Student: An arginine stands out on this bacterial DUF4351 domain-containing protein, beside a helical surface rich in leucines. We have a 94-residue minibinder facing that site, and these are the sequences.

Target: MELEEMLGRKRQEEGRVQGRQEGRVELLTKLLRLKFGALDAETERRVQGADEVELDRWAERVLTAERLADVFA

Starting binder: SSGLSEEAIEAIADYLVENGYLDPEDEESEDLLEEIFEHADPIIVAMLMVYFKIAKAFGAEEEYVEVVRNAPDDEALEEELEALVDEAKEEAAA

How do they meet?

Tutor: All structures and binding effects here are predicted by computation, not measured in a laboratory. That arginine, the target's Arg24, forms a salt bridge with binder Asp41. The binder's fourth helix lies across the target's Leu27, Leu31, Leu34, Ala59 and Leu63, while its sixth offers glutamates to target Lys30. Each variant is compared with the parent sequence, the best design up to that point.

Student: What happens if we change the binder's lysine 53 to glutamate?

Tutor: The variant ranks better and becomes the parent sequence. Lys53, on the fourth helix, has no lasting contact with the target, whereas Glu53 rests against target Leu63. That touch may help, as may the reversed charge, though no new salt bridge appears.

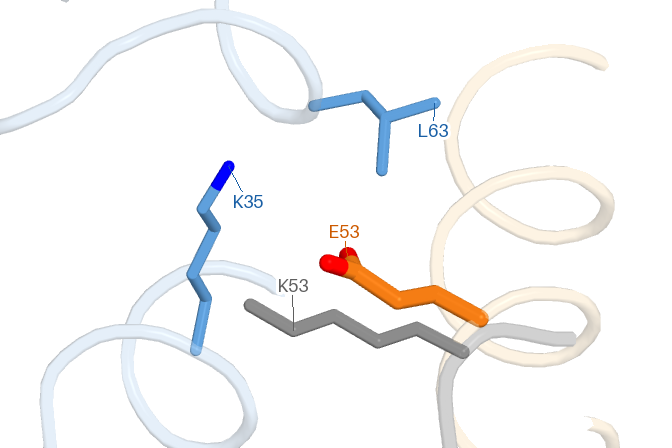
Lysine 53 to glutamate near target Lys35 and Leu63, with the old side chain in gray, the new in orange and target residues in blue. Only one of the repeated predictions is pictured each time, with dashes for its possible hydrogen bonds; the text counts only contacts that most of the models share.

Student: And glutamate 78 to tyrosine, on the sixth helix?

Tutor: It ranks about the same, so the parent sequence stays. Glu78 touches target Leu27 and pairs with target Lys30; tyrosine keeps only the leucine contact. The salt bridge seems dispensable, or the ring makes up for it.

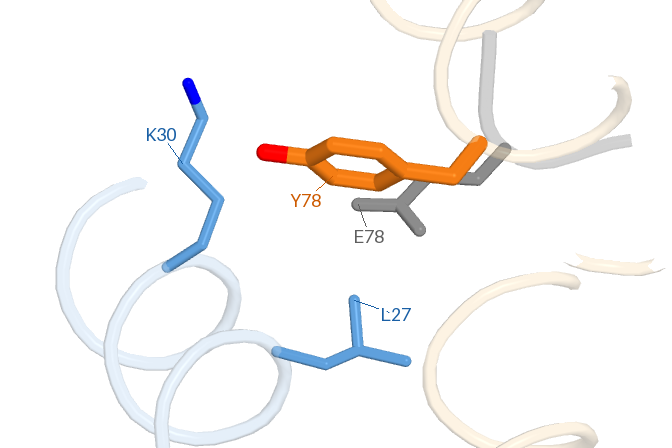
Glutamate 78 to tyrosine, with target Leu27 and Lys30.

Student: What about aspartate 41 to tryptophan, in the loop before the fourth helix?

Tutor: This is computed to be roughly neutral and is not kept. Asp41 pairs with target Arg24 but also sits near the like-charged target Asp56. Tryptophan lies against the arginine instead, and binder Ile43 loses touch with target Leu55. Ring contact and relief from repulsion may offset those losses.

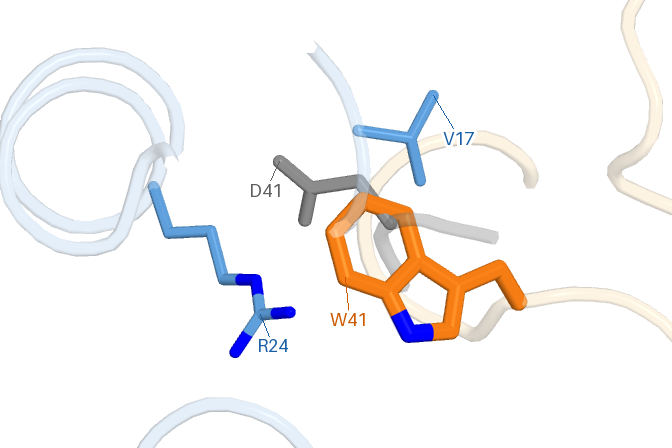
Aspartate 41 to tryptophan, with target Val17 and Arg24 and the old binder overlaid on the new pose.

Student: Suppose we combine proline 42 to alanine with leucine 48 to glycine.

Tutor: The pair ranks far worse and is dropped. Pro42 starts the fourth helix against target Asp56, while Leu48 has no regular target contact. The variant cannot be placed reliably on the target. Glycine might destabilize the helix, or the proline might be missed; the two effects cannot be separated.

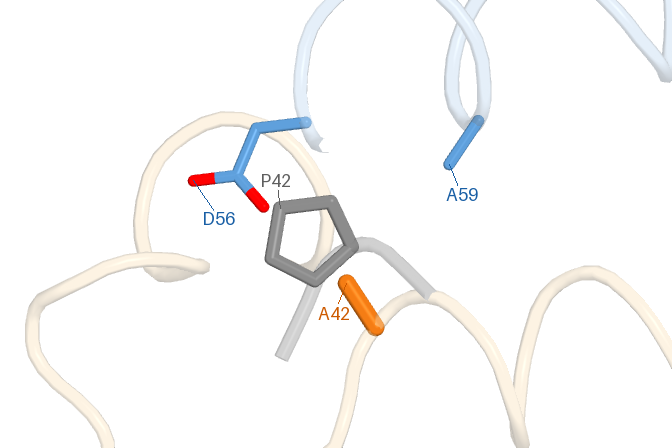
Proline 42 to alanine, with target Asp56 and Ala59.

Student: How about proline 42 to arginine with isoleucine 43 to aspartate?

Tutor: Together they are computed to be strongly unfavorable, and no trustworthy complex emerges. Ile43 normally nestles among the target's Arg24, Leu27, Leu55 and Ala59. Putting a charge in that largely nonpolar pocket is plausibly costly, although replacing the proline beside target Asp56 could contribute too.

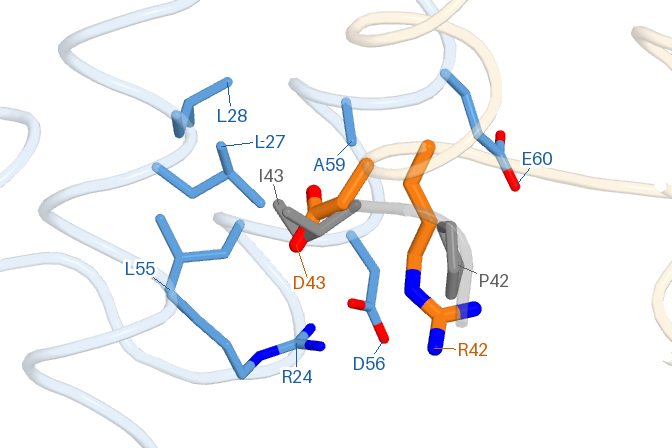
Isoleucine 43 to aspartate and proline 42 to arginine, overlaid on the earlier pose, with target Arg24, Leu27, Leu28, Leu55, Asp56, Ala59 and Glu60.

Student: What does valine 50 to alanine do?

Tutor: It ranks far worse, so valine stays. From the middle of the fourth helix, Val50 presses against target Leu31 and Leu34, whereas alanine only grazes Leu31. The shorter side chain probably leaves a gap in the hydrophobic interface.

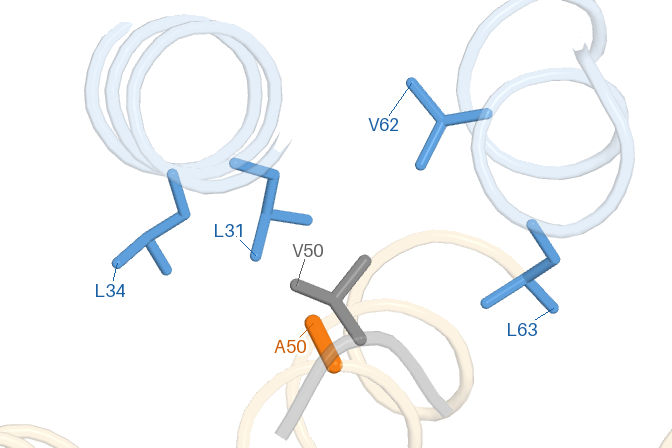
Valine 50 to alanine, with target Leu31, Leu34, Val62 and Leu63.

Student: And glutamate 82 to aspartate?

Tutor: The ranking is essentially unchanged, and the parent sequence stands. Either acid reaches from the sixth helix to form a salt bridge with target Lys30, so this pairing appears to tolerate a shorter side chain.

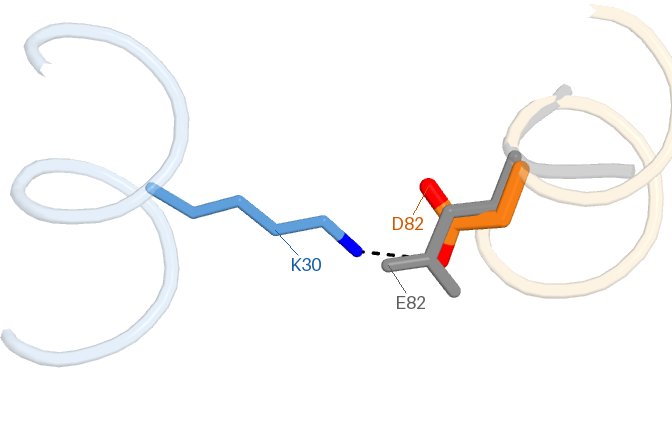
Glutamate 82 to aspartate, with target Lys30.

Student: What if we pair methionine 47 to serine with tyrosine 51 to aspartate?

Tutor: That combination is computed to be highly unfavorable and is discarded. Met47 covers target Leu27 and Leu31, and Tyr51, one helical turn along, meets target Leu34. With both replaced, the binder's position becomes uncertain. Small polar groups are likely poor partners for these leucines, though neither edit is tested alone.

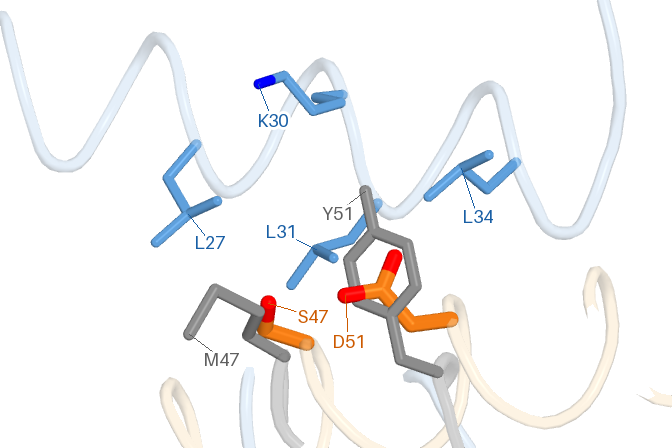
Methionine 47 to serine and tyrosine 51 to aspartate, overlaid on the earlier pose, with target Leu27, Lys30, Leu31 and Leu34.

Student: How does isoleucine 43 to tryptophan fare with alanine 46 to phenylalanine?

Tutor: The variant ranks far worse, with no dependable placement on the target. In the parent sequence, Ile43 and Ala46 both touch target Ala59. Two large rings may simply not fit where the helices come so close.

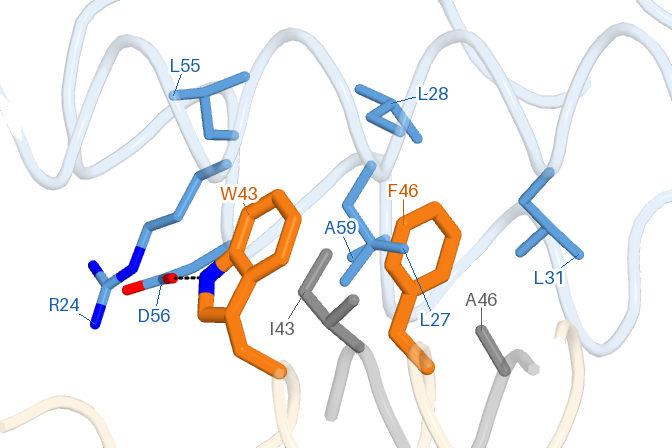
Isoleucine 43 to tryptophan and alanine 46 to phenylalanine, with target Arg24, Leu27, Leu28, Leu31, Leu55, Asp56 and Ala59.

Student: And alanine 46 to isoleucine by itself?

Tutor: That also ranks far worse, so alanine remains. The close contact with target Ala59 gives way to a complex too uncertain to interpret. Since this edit comes alone, it suggests that position 46 has little room, even for a hydrophobic side chain.

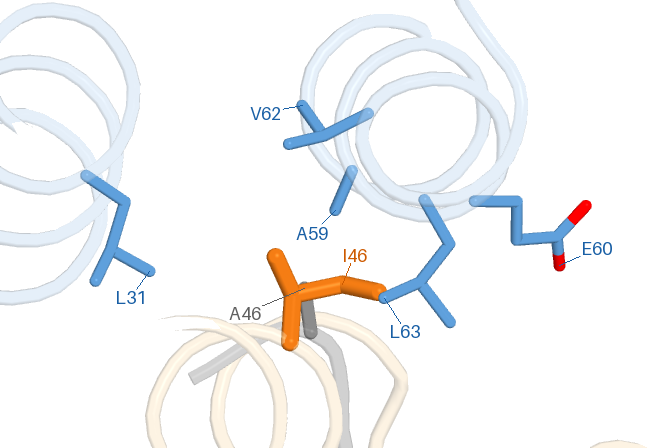
Alanine 46 to isoleucine, with target Leu31, Ala59, Glu60, Val62 and Leu63.

Student: What about methionine 47 to valine plus glutamate 53 to tyrosine?

Tutor: The result is computed to be very unfavorable, and neither edit is kept. Val47 still reaches target Leu27 and Leu31, but Tyr53 loses the glutamate's contact with target Leu63. Valine may fill the space less well than methionine, or the glutamate may be missed; the contacts do not settle which.

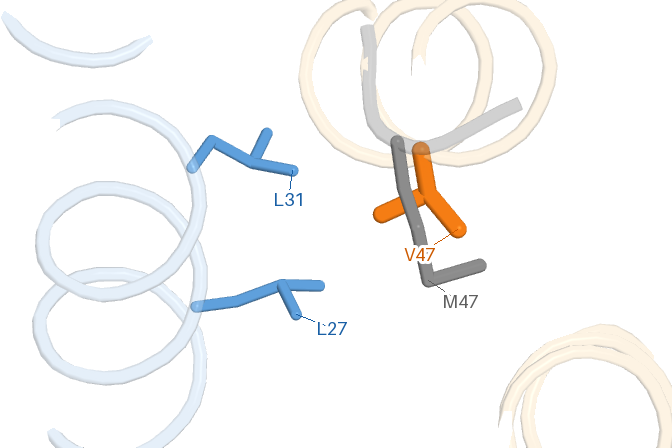
Methionine 47 to valine, with target Leu27 and Leu31.

Student: What happens with isoleucine 43 to tyrosine alone?

Tutor: It ranks far worse and is set aside. Tyrosine keeps the isoleucine's partners, adds target Asp56, and hydrogen-bonds to the target backbone at Leu55 and Asp56. Meanwhile binder Asp41 and Pro42 lose their proximity to Asp56, and binder Ala46 leaves target Ala59. The ring seems to wedge this end of the helix away, at a cost the new bonds do not repay.

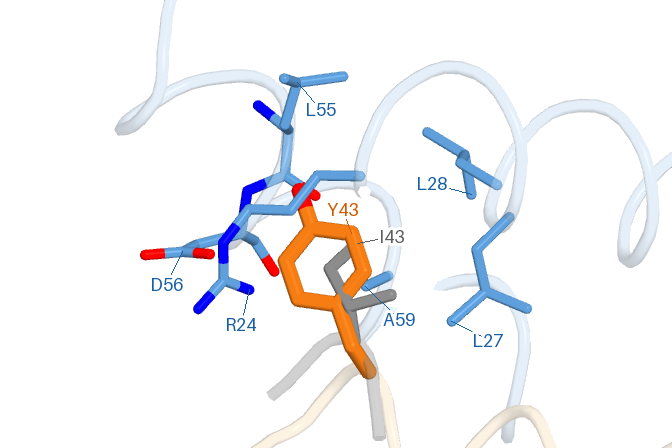
Isoleucine 43 to tyrosine, with target Arg24, Leu27, Leu28, Leu55, Asp56 and Ala59.

Student: And glutamate 18 to serine with aspartate 26 to tyrosine?

Tutor: This pair ranks better and joins Glu53 in the new parent sequence. The positions lie on the binder's first and second helices, and neither has a persistent target contact before or after, so contacts do not explain the gain. An effect on the binder's fold or overall charge is possible, but neither edit can be credited alone.

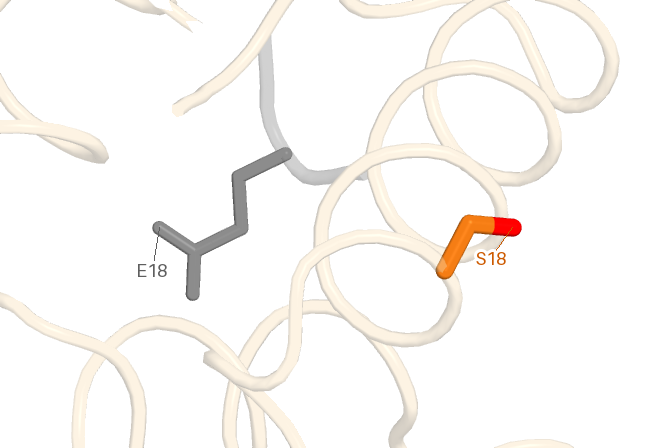
Glutamate 18 to serine, with the old binder overlaid on the new pose and no target residue near enough to draw.

Student: From there, what about aspartate 41 to glutamate with isoleucine 43 to phenylalanine?

Tutor: They are computed to be strongly unfavorable and are not carried forward. Glu41 keeps the salt bridge to target Arg24 and adds another to target Arg20, while Phe43 adds target Leu28 and Asp56 to the isoleucine's partners. These richer contacts do not explain the drop. Given the tyrosine result, a poorly fitting ring at 43 is a reasonable suspect.

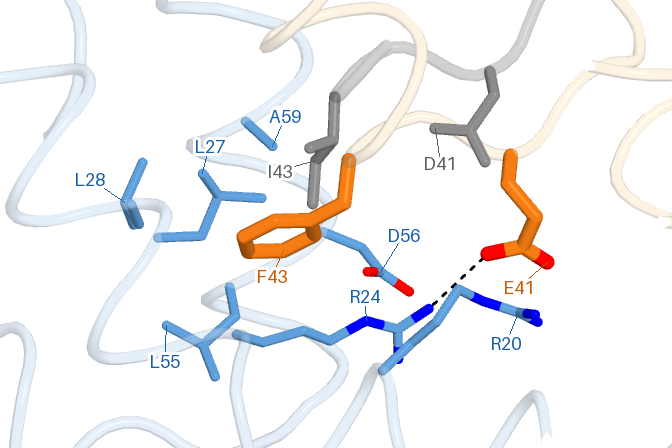
Isoleucine 43 to phenylalanine and aspartate 41 to glutamate, with target Arg20, Arg24, Leu27, Leu28, Leu55, Asp56 and Ala59.

Student: Suppose we take isoleucine 43 to leucine and valine 50 to phenylalanine.

Tutor: That variant ranks far worse, leaving the parent sequence in place. Leu43 trades target Leu55 for Leu28. Phe50 keeps target Leu31 but leaves Leu34 for Lys35, Val62 and Leu63, and binder Ala46 comes off target Ala59. The helix appears to sit differently, and either edit could be responsible.

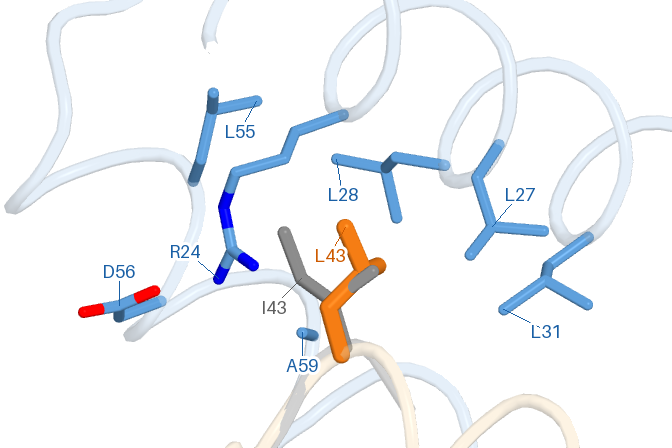
Isoleucine 43 to leucine, with target Arg24, Leu27, Leu28, Leu31, Leu55, Asp56 and Ala59.

Student: And valine 50 to phenylalanine on its own?

Tutor: It too ranks far worse, so this edit suffices for a large loss. The ring keeps target Leu31 and Leu34 and adds Lys35. Binder Ala46 gains target Leu63 and Glu78 leans on target Lys30, but binder Pro42 loses target Glu60 and Ile54 loses target Leu34. The bulk probably shifts the helix. With alanine also unfavorable, the space seems suited to valine's size.

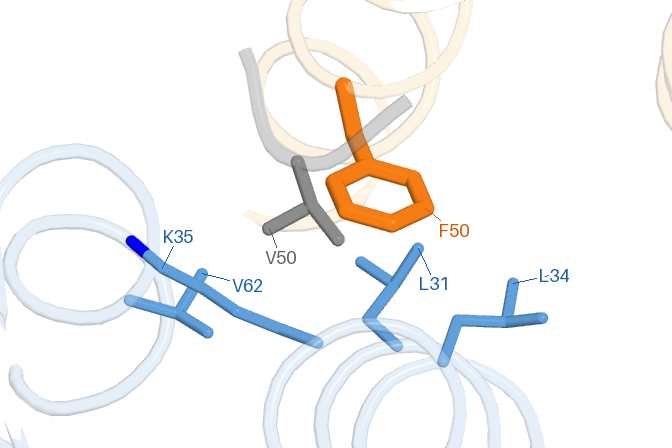
Valine 50 to phenylalanine, with target Leu31, Leu34, Lys35 and Val62.

Student: What about alanine 46 to phenylalanine with lysine 89 to tryptophan?

Tutor: The pair is computed to be highly unfavorable, gives no credible arrangement of the complex, and is dropped. Lys89, on the sixth helix, only brushes target Leu34, while Ala46 sits against target Ala59. Crowding at 46 would fit the isoleucine result, though tryptophan may add to the loss.

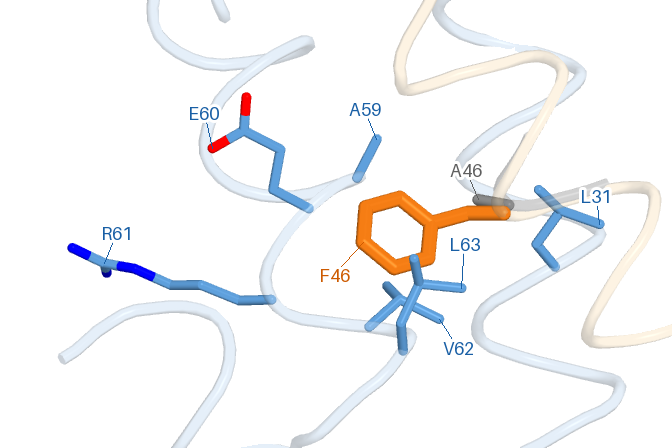
Alanine 46 to phenylalanine, overlaid on the earlier pose, with target Leu31, Ala59, Glu60, Arg61, Val62 and Leu63.

Student: And proline 42 to leucine with tyrosine 51 to isoleucine?

Tutor: This ranks far worse and is not kept. In the current parent sequence, Pro42 touches target Asp56 and Glu60, and Tyr51 spans target Leu31 and Leu34. Leu42 retains only Asp56, and Ile51 only Leu34. Binder Val50 moves from target Leu34 to Lys35, Ile54 also loses Leu34, and Asp41 draws away from target Asp56. Thinner coverage of the leucines may explain the loss, though the edits are not separated.

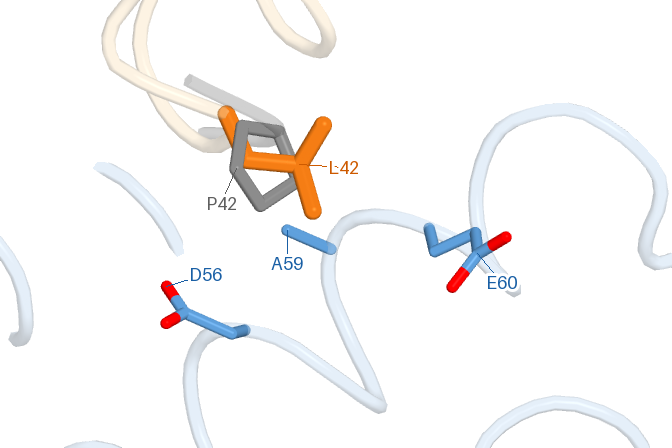
Proline 42 to leucine, with target Asp56, Ala59 and Glu60.

Student: Which design comes out best overall?

Tutor: The one carrying lysine 53 to glutamate, glutamate 18 to serine and aspartate 26 to tyrosine. It ranks far better than the start, and its interface is predicted with confidence, although Glu53's contact with target Leu63 is no longer a steady feature.

Final binder: SSGLSEEAIEAIADYLVSNGYLDPEYEESEDLLEEIFEHADPIIVAMLMVYFEIAKAFGAEEEYVEVVRNAPDDEALEEELEALVDEAKEEAAA

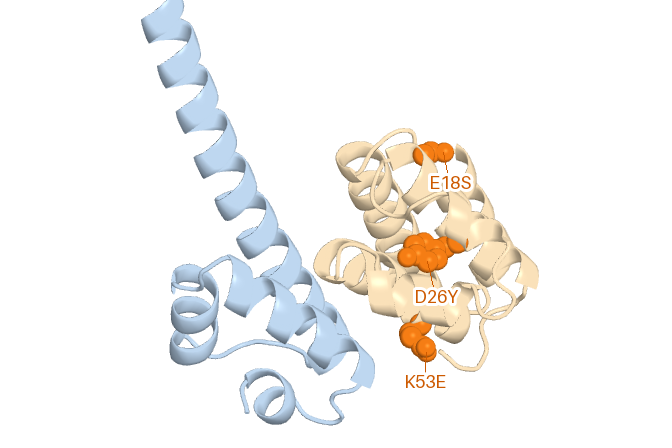
The final complex, with the target in pale blue, the binder in pale orange and side chains that differ from the start as orange spheres.

Student: So what does this target want from a binder?

Tutor: The predictions favor a closely fitted hydrophobic helix. On the binder, that means isoleucine at 43 for the pocket beside target Arg24, a small alanine at 46 facing target Ala59, and valine at 50 against target Leu31 and Leu34. Pro42, Met47 and Tyr51 look worth keeping, though they are changed only in pairs. Binder Ile54 adds cover for target Leu34, and Phe37 and Met49 for target Leu63.

The edges appear more tolerant: aspartate or tryptophan at 41, glutamate or tyrosine at 78, and either acid at 82. Glutamate is favored over lysine at 53, as is the Ser18 and Tyr26 pair away from the interface. The predictions argue against rings at 43 or 50, bulk at 46, shrinking Val50, and probably small polar or charged groups facing the leucines, and they reward a snug fit over added contacts.